# Fitting a nanobody to a DUF2794 domain

A surface that mixes greasy and charged side chains poses a chemical problem: a binder must cover the hydrocarbon without depriving nearby polar groups of partners. Here that surface is formed by a helix and a neighboring strand in a DUF2794 domain-containing protein from Alphaproteobacteria, and the binder is a nanobody with three variable loops, CDR1 to CDR3.

Target sequence: MQTVSPTARPKPEPVMWTRRELDTILRVYGRFVAQGEWKDYAIDGLRTEAVFSIFRRHSEMPMFSVIKTPADANRQGQFKVVSVSGQILKRGHDLTQVMTVFDKKKFRVID

Starting nanobody: QVQLVETGGGLVQAGGSLRLSCAASGSLSSLLAVGWFRQAPGKEREFVATIFVSVGITYYADSVKGRFTISRDNGKNMVYLQMHSLKPEDTAIYYCAAQTPTGRSPSGKYQYWGQGTQVTVSS

Predicted complex (target, then binder):
């Protein structure tokens, strides 16, 4: 039987955050939790990307998402931060550098 | 597979202090978070405190802020809950729990649980 896709192949493993990547994200996340700005998080491994979702309040919609898309590694970089509206706030090849988007004063953290 | 064992529970007078310990059978470095939960008779289990073990970031329930401190010693594979200014309403079985960064686990779900240790605060 021939299907529309090559479904006979095993499904690929989900994209996962590494320990180092999670630690990088958590160091920034922890500053904002300590200040009460961010209340919750979620970690998801999807077929094409890993997502760290950040929630300001107990909302069904994340305020920000930190995303790793390995397919983009050879283009503008596999890491990005996206707002709730879908706007890419920063992207690049280096997660630490991408996370500096949260150092801007509109995300201000006291100490 | 991670096994967690709590120790340090006991009877203490109101205003007193107690330190709970949670020993992990594997390396803490393989975990994302270790937390403490408690359950009083006839009540639902409630969150007390959590620590992200590699980075040391902590969260507390409002009812224990300023009185309880969670900490870890990654070299000893231990997580501690230091409790001060204990009140009768702190009486509960305290559970240590661990969260791993594997798979598609949503935040707030803890995959491994200890058997619990009783804390009783007399007035």
């Amino acid at each position: 039987m021939q299907t529309v896709s090559p479904t006979a192949r095993p499904k690929p493993e989900p994209v996962m955050w590494t320990r180092r990547e999670l630690d990088t994200i958590l160091r920034v996340y922890g500053r904002f939790v300590a200040q009460g700005e961010w209340k919750d998080y979620a970690i998801d491994g999807l077929r094409t990307e890993a997502v760290f979702s950040i929630f300001r309040r107990h909302s069904e919609m994340p305020m920000f998402s930190v995303i790793k898309t390995p397919a983009d590694a050879n283009r503008q970089g596999q890491f990005k931060v996206v707002s709730v509206s879908g706007q890419i706030l920063k992207r690049g090849h280096d997660l630490t550098q991408v996370m500096t988007v949260f150092d801007k004063k509109k995300f201000r953290v006291i100490d | 597979q991670v096994q967690l064992v709590e120790t340090g529970g006991g009877l203490v007078q109101a205003g007193g202090s107690l330190r709970l310990s949670c020993a992990a059978s594997g390396s803490l470095s393989s975990l994302l978070a270790v937390g403490w939960f408690r359950q009083a008779p006839g009540k639902e289990r409630e969150f007390v405190a959590t620590i992200f073990v590699s980075v040391g970031i902590t969260y507390y329930a409002d009812s224990v802020k300023g009185r309880f401190t969670i900490s870890r010693d990654n070299g000893k594979n231990m997580v501690y809950l230091q409790m001060h200014s204990l009140k009768p309403e702190d009486t509960a079985i305290y559970y240590c729990a661990a969260q791993t960064p594997t798979g598609r686990s949503p935040s707030g779900k803890y995959q491994y649980w200890g058997q619990g240790t009783q804390v009783t605060v007399s007035s």

All structures and binding outcomes here are computed, not measured. Numbering runs sequentially along each chain rather than following an antibody scheme. Each trial makes several swaps in the best nanobody so far, called the parent.

## The helix face and the loops around it

Trial 1 is L31Q/F52M. The backbone of binder L31, in CDR1, hydrogen bonds to target R19, while F52, in CDR2, rests against target L26 and Y41. The predicted consequence is greatly weakened binding, with no reliable pose. Flexible methionine may be a poor substitute for a rigid ring between helix and strand, although the polar glutamine could also be responsible.

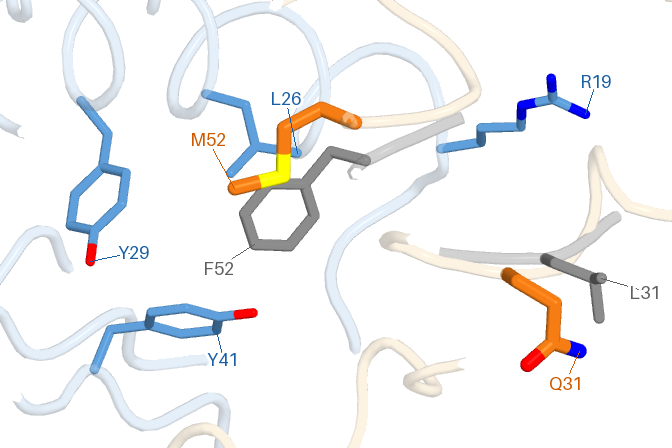
Binder swaps F52M and L31Q near target R19, L26, Y29 and Y41, with old side chains in gray, new ones in orange and target residues in blue. The close-ups each come from a single predicted structure, whose polar contacts are dashed; the description keeps to bonds found in a majority of the models.

Trial 2 is S29E/L31Q/Q99I/R104S. The first two positions bond to target R19 through their backbones. In CDR3, Q99 hydrogen bonds to target Y41, and R104 to the backbone of target G45. In silico, affinity declines steeply relative to the parent, and the placement is uncertain. Isoleucine cannot make glutamine's bond and serine lacks arginine's reach, so two polar links may be lost together.

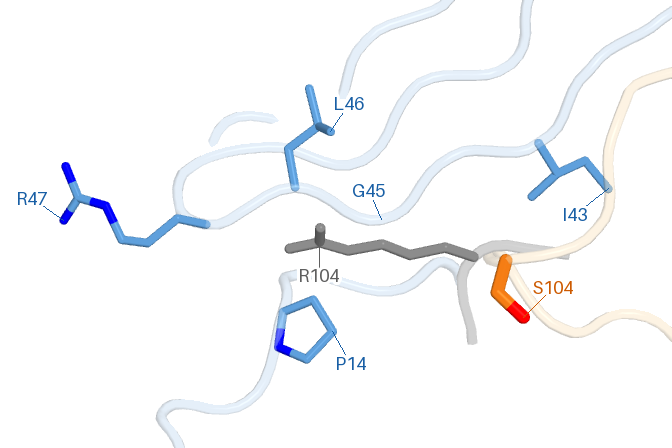
Binder swap R104S near target P14, I43, G45, L46 and R47.

Trial 3 is L32K/S54A/G103P/S105G. Binder L32 lies against target L26, S54 hydrogen bonds to target D23, and G103 and S105 graze target M16 and I43, respectively. This binder should bind much less avidly than the parent, and no dependable pose emerges. Placing a charge on a hydrophobic patch and removing an aspartate's hydroxyl partner are both plausible costs.

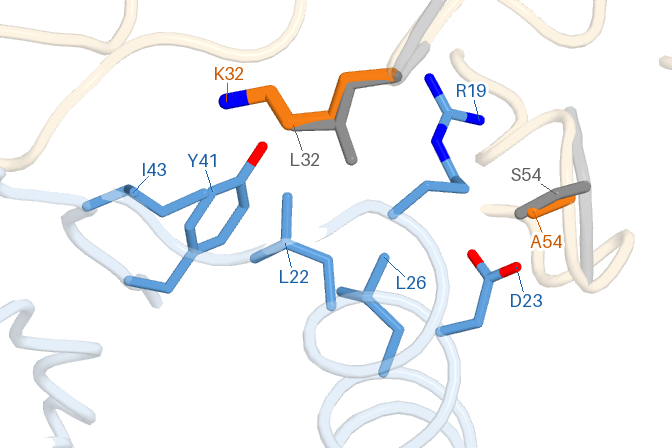
L32K and S54A, with the variant laid onto the parent's pose, near target R19, L22, D23, L26, Y41 and I43.

Trial 4 is L31Y/F52I/S54A/S105A, at binder positions that meet target R19, the L26 and Y41 pair, D23 and I43, in that order. Placed in the parent, these swaps shift predicted binding unfavorably and leave the pose unresolved. Isoleucine retains hydrophobicity but not phenylalanine's flat face, and alanine again removes the hydroxyl serving target D23. Either could matter.

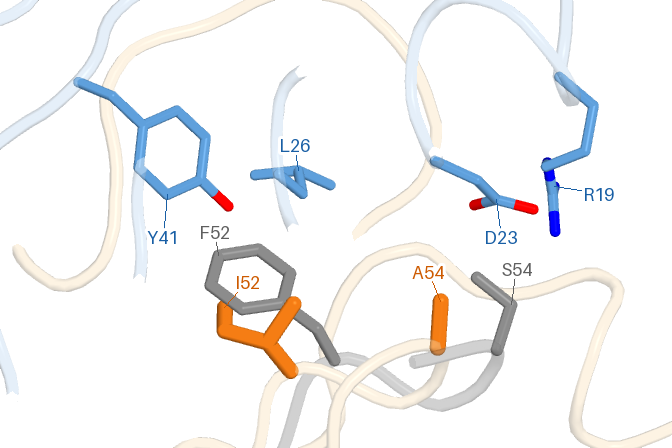
F52I and S54A near target R19, D23, L26 and Y41.

Trial 5 is S29G/Y59W/G103R/S107Y. Binder S29 bonds to target R19 through its backbone and Y59 covers target V33. G103 brushes target M16, and S107 skims the target strand from D40 to A42. The computed consequence is weakened binding, without a trustworthy pose. Three swaps add considerable bulk, so crowding is a reasonable guess.

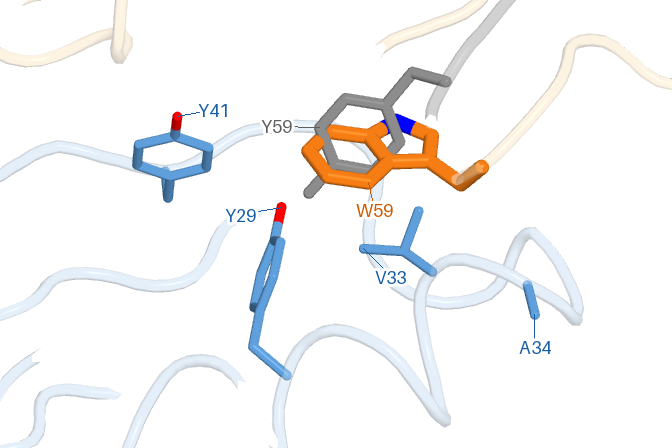
Y59W near target Y29, V33, A34 and Y41.

Trial 6 is F52Y/S54G/S107N, changing the ring on target L26 and Y41, the hydroxyl on target D23 and a light contact with the strand. Modelled affinity falls far below the parent's, and the binder finds no convincing position. Tyrosine keeps the ring, but its hydroxyl may be awkward to bury, while glycine forfeits the side-chain bond to target D23.

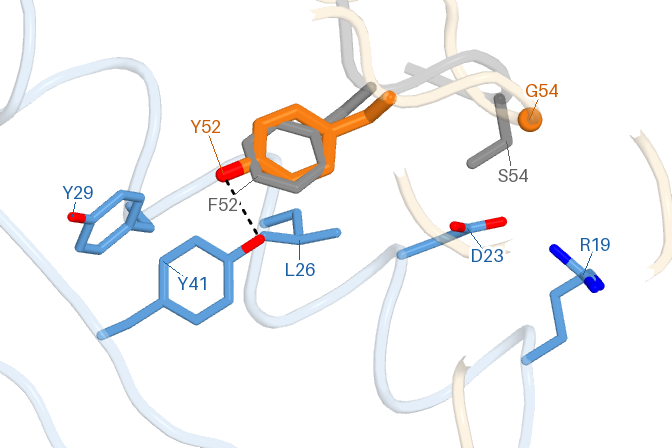
F52Y and S54G near target R19, D23, L26, Y29 and Y41.

Trial 7 is F52L/S105D. Binder F52 spans target L26 and Y41, whereas S105 only grazes target I43. The variant is expected to bind less avidly than the parent, and its pose is uncertain. Four different replacements of F52 have now accompanied losses, suggesting that its shape matters, though none is tested alone. Here the aspartate could also be repelled by target D40.

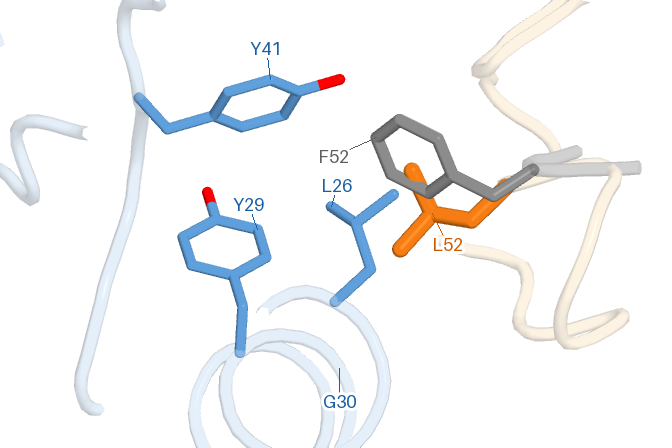
F52L near target L26, Y29, G30 and Y41.

Trial 8 is S30N/L31Q/L32G, all in CDR1. Binder S30 brushes target R19, the L31 backbone bonds to it, and L32 contacts target L26. Together the swaps shift computed binding very unfavorably, with no settled pose. Losing both leucines probably strips hydrophobic support from the loop. The starting nanobody remains the parent.

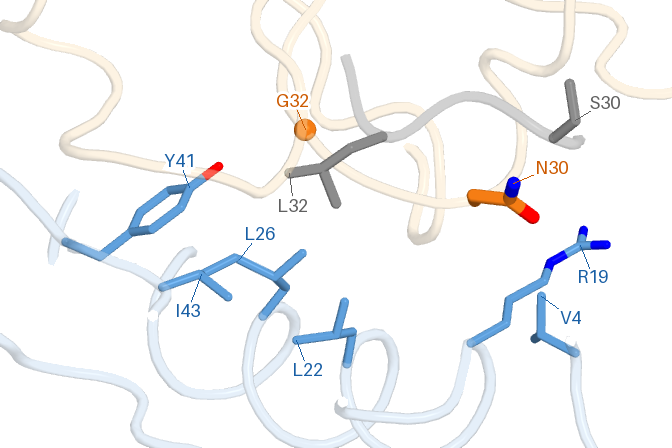
L32G and S30N near target V4, R19, L22, L26, Y41 and I43.

## CDR3 and the ridge of the helix

Trial 9 is Q99K/P101M. Binder Q99 hydrogen bonds to target Y41, and P101 only just reaches target R19 and L22. The predicted consequence is greatly strengthened binding, and this variant becomes the parent.

M101 now packs against target R19 and L22, while K99 merely grazes target Y41. The pose shifts: binder V55 leaves target R27, both V55 and I57 gain target L26, and Y59 hydrogen bonds to target Y29. Methionine's long, pliable side chain probably suits the leucine and the hydrocarbon stem of the arginine, but the two swaps share the credit.

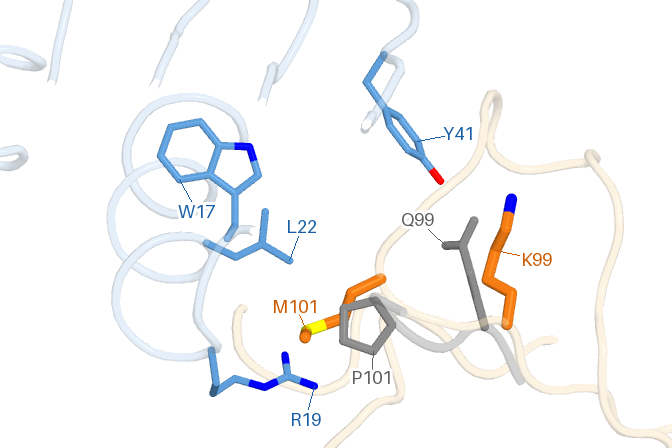
P101M and Q99K near target W17, R19, L22 and Y41.

Trial 10 is S29G/V34A/V55I. The binder's S29 backbone bonds to target R19, V34 has no lasting target contact, and V55 rests on target L26. In silico, affinity drops far below that of the new parent, and no reliable pose is found. These are modest chemical changes, and the contacts do not explain the loss.

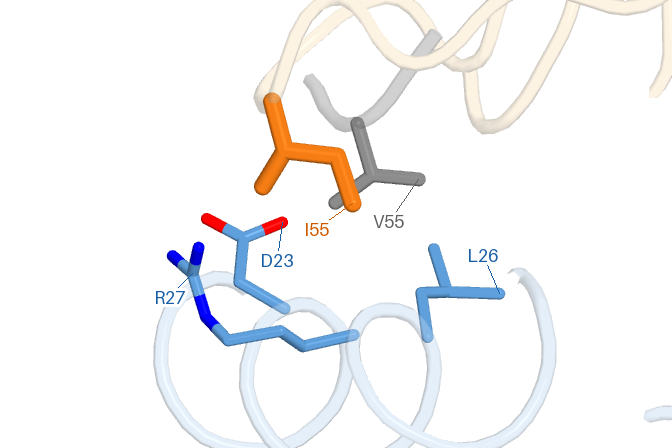
V55I near target D23, L26 and R27.

Trial 11 is S29E/M101P/T102R/G103V. Binder S29 and M101 engage target R19, with M101 also covering target L22. T102 lies on target M16, and G103 forms a backbone-to-backbone hydrogen bond with target I43. This binder should bind far less avidly than the parent, and its placement is unresolved. Proline likely gives up methionine's packing, and a branched valine may not fit where glycine approaches the strand.

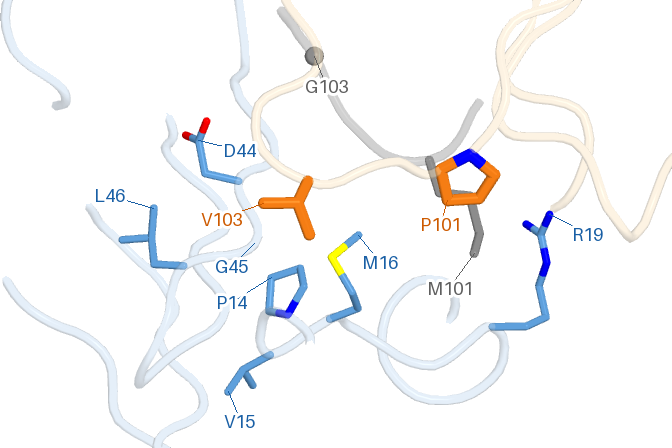
G103V and M101P, with the variant laid onto the parent's pose, near target P14, V15, M16, R19, D44, G45 and L46.

Trial 12 is L31M/V55A. Binder L31 bonds through its backbone to target R19, and V55 touches target L26. In the parent, the pair shifts modelled binding sharply for the worse and leaves no dependable pose. Alanine may be too short to cover the helix. Methionine can make the same backbone bond as leucine, but might support the loop differently.

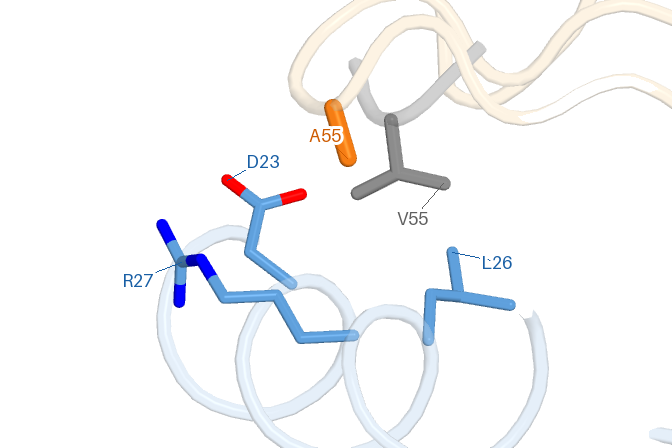
V55A near target D23, L26 and R27.

Trial 13 is L31F/V55I/P106L, at binder positions contacting target R19, L26 and Y41, respectively. The computed consequence is much weaker binding. F31 retains the backbone bond, I55 spreads across target D23, L26 and R27, and L106 lies against target D40. However, binder L32 loses target I43, I57 loses target L26, and Y59 loses its bond to target Y29. Those losses, with a leucine shielding a carboxylate it cannot bond to, may outweigh the broader packing at 55.

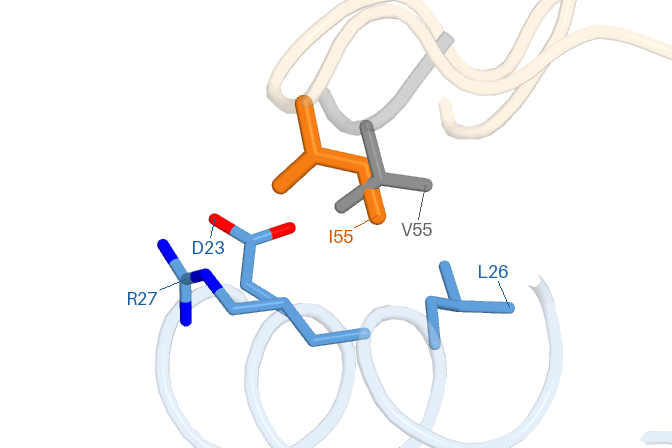
V55I beside target D23, L26 and R27.

Trial 14 is K99Q/T102S. Binder K99 grazes target Y41, and T102 rests on target M16. Predicted affinity declines relative to the parent. Q99 regains its hydrogen bond to target Y41, binder D62 forms a salt bridge with target K39, and M101 reaches target T18. Yet S102 only brushes target M16 and I43, binder L32 loses target Y41, and V55 and I57 leave target L26. The added polar links apparently fail to repay the lost packing, and the parent from trial 9 stays.

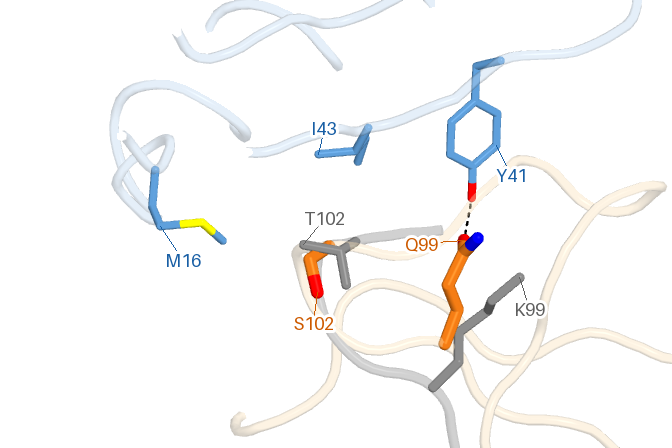
T102S and K99Q near target M16, Y41 and I43.

## CDR2 and the strand edge

Trial 15 is S29G/V55I/P106S/Q111D. The binder's S29 backbone bonds to target R19, V55 touches target L26, P106 lies on target Y41, and Q111 has no steady contact. This binder is expected to bind more avidly than the parent, and it takes over that role.

G29 keeps the backbone bond, I55 covers target D23, L26 and R27, and the S106 backbone hydrogen bonds to target D40. D111 makes no lasting contact. Binder L32 trades target I43 for L22 and L26, while I57 trades target L26 and G30 for R27. Since I55 makes the same contacts in trial 13, they cannot alone explain the gain. One likely difference is that serine suits target D40 better than leucine does.

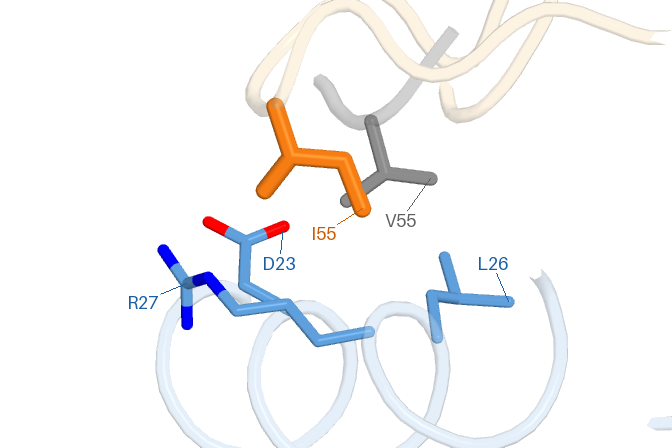
V55I alongside target D23, L26 and R27.

Trial 16 is V34A/T100G/S107P, at three binder positions without steady target contacts. Placed in the parent, they shift predicted binding favorably and are carried forward. The new residues make no steady contacts either, so any explanation is indirect: glycine permits new backbone angles and proline restricts them, perhaps helping CDR3 adopt its bound shape. All three swaps from trial 10 are now in the parent, a reminder that their effects depend on the surrounding sequence.

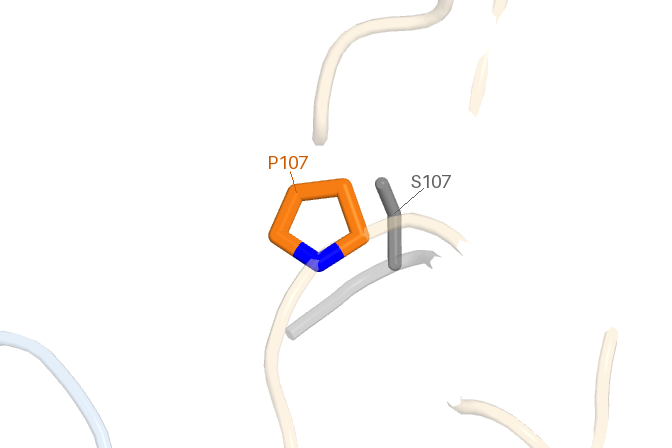
Binder swap S107P, with no target residue close enough to be drawn.

Trial 17 is S30K/S54G/I55L. Binder S30 skims target R19, S54 hydrogen bonds to target D23, and I55 covers target D23, L26 and R27. The modelled consequence is weakened binding. K30 still only grazes target R19, and L55 keeps isoleucine's contacts, but G54 loses the bond to target D23 and I57 leaves target R27. The missing hydroxyl is a likely cost, consistent with every earlier replacement of S54, though lysine near arginine may contribute.

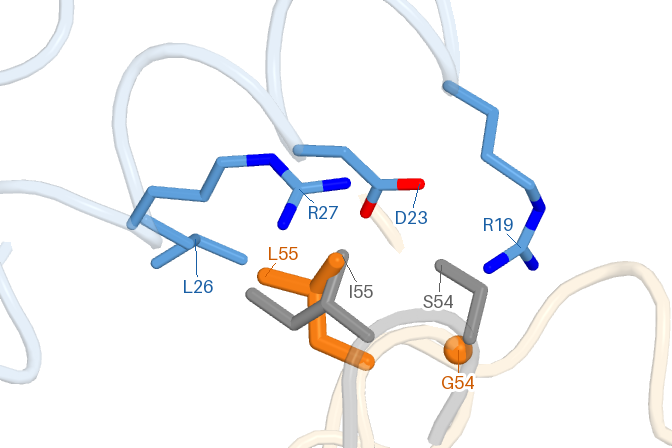
I55L and S54G near target R19, D23, L26 and R27.

Trial 18 is S30H/I55M/Y59F/S106L. Binder S30 brushes target R19, I55 spans target D23, L26 and R27, Y59 covers target V33, and S106 bonds to target D40 through backbone and side chain. In silico, affinity falls far below the parent's. H30 remains peripheral and F59 touches target Y29 as well as V33, but M55 retains only target R27. L106 presses on target D40 without hydrogen bonding, as in trial 13. Thinner helix coverage and a poorly partnered carboxylate probably both count.

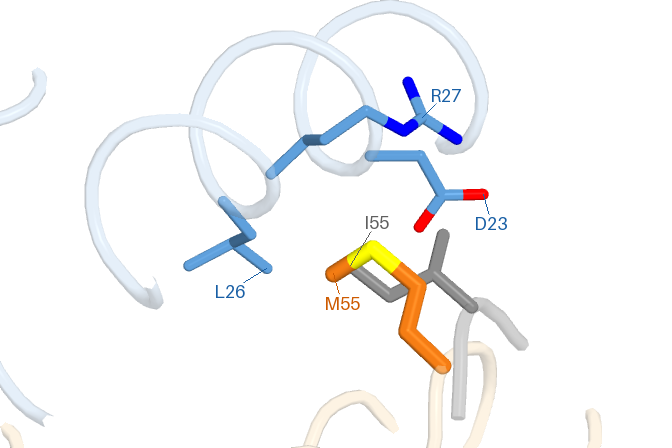
I55M near target D23, L26 and R27.

Trial 19 is G103A/S105P. Binder G103 pairs its backbone with that of target I43. S105 bonds to target D40, lies against target Y41 and hydrogen bonds to the Y41 backbone through both main chain and side chain. This binder should bind far less avidly than the parent, and no credible pose emerges. Proline has neither a backbone NH nor a hydroxyl, so it likely disrupts this network, and even alanine may crowd position 103.

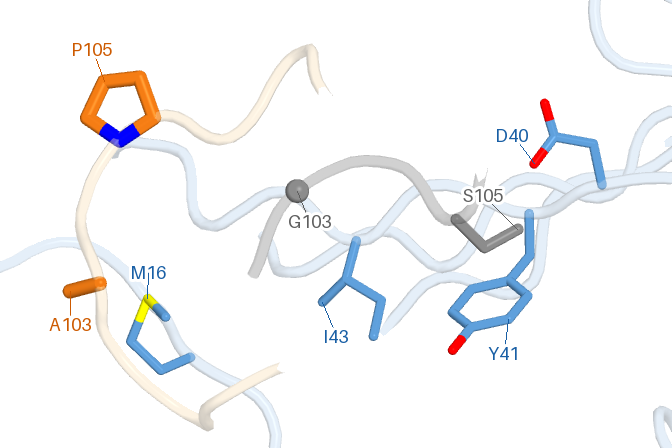
S105P and G103A, with the variant laid onto the parent's pose, near target M16, D40, Y41 and I43.

## The assembled interface

The best design overall comes from trial 16 and carries S29G/V34A/V55I/Q99K/T100G/P101M/P106S/S107P/Q111D. Its interface is modelled with confidence, and its predicted binding is far better than that of the starting nanobody.

Final nanobody: QVQLVETGGGLVQAGGSLRLSCAASGSLGSLLAAGWFRQAPGKEREFVATIFVSIGITYYADSVKGRFTISRDNGKNMVYLQMHSLKPEDTAIYYCAAKGMTGRSSPGKYDYWGQGTQVTVSS

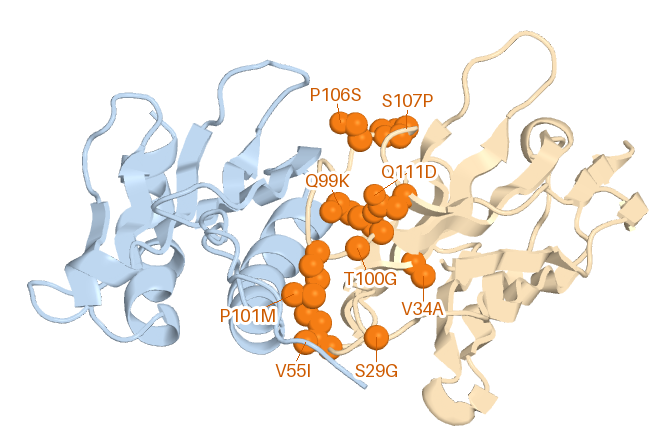
The whole final complex, with the target in pale blue, the binder in pale orange and side chains that differ from the start as orange spheres.

## What this target wants

Along the helix, the predictions favor hydrophobic coverage: binder L32, F52 and I55 around target L26, M101 against target T18, R19 and L22, I57 on target R27, and Y59 on target V33. Polar partners complete this face, with the backbone at binder 29 and 31 serving target R19 and the S54 hydroxyl serving target D23.

Along the strand, they favor small residues with available hydrogen-bonding groups: binder G103 opposite target I43, S105 at target D40 and Y41, and S106 at target D40. Binder R104 adds a salt bridge to target D40, while K99 and T102 pack against target Y41 and M16.

The predictions disfavor replacing binder L31, L32 or F52, removing the hydroxyl at 54, shrinking 55, enlarging 103, and placing proline at 105 or leucine at 106. Because every swap is tested in company, these preferences are inferences from combinations. Together they favor well-fitted hydrocarbon on the helix, close backbone pairing along the strand, and polar partners for target D23 and D40.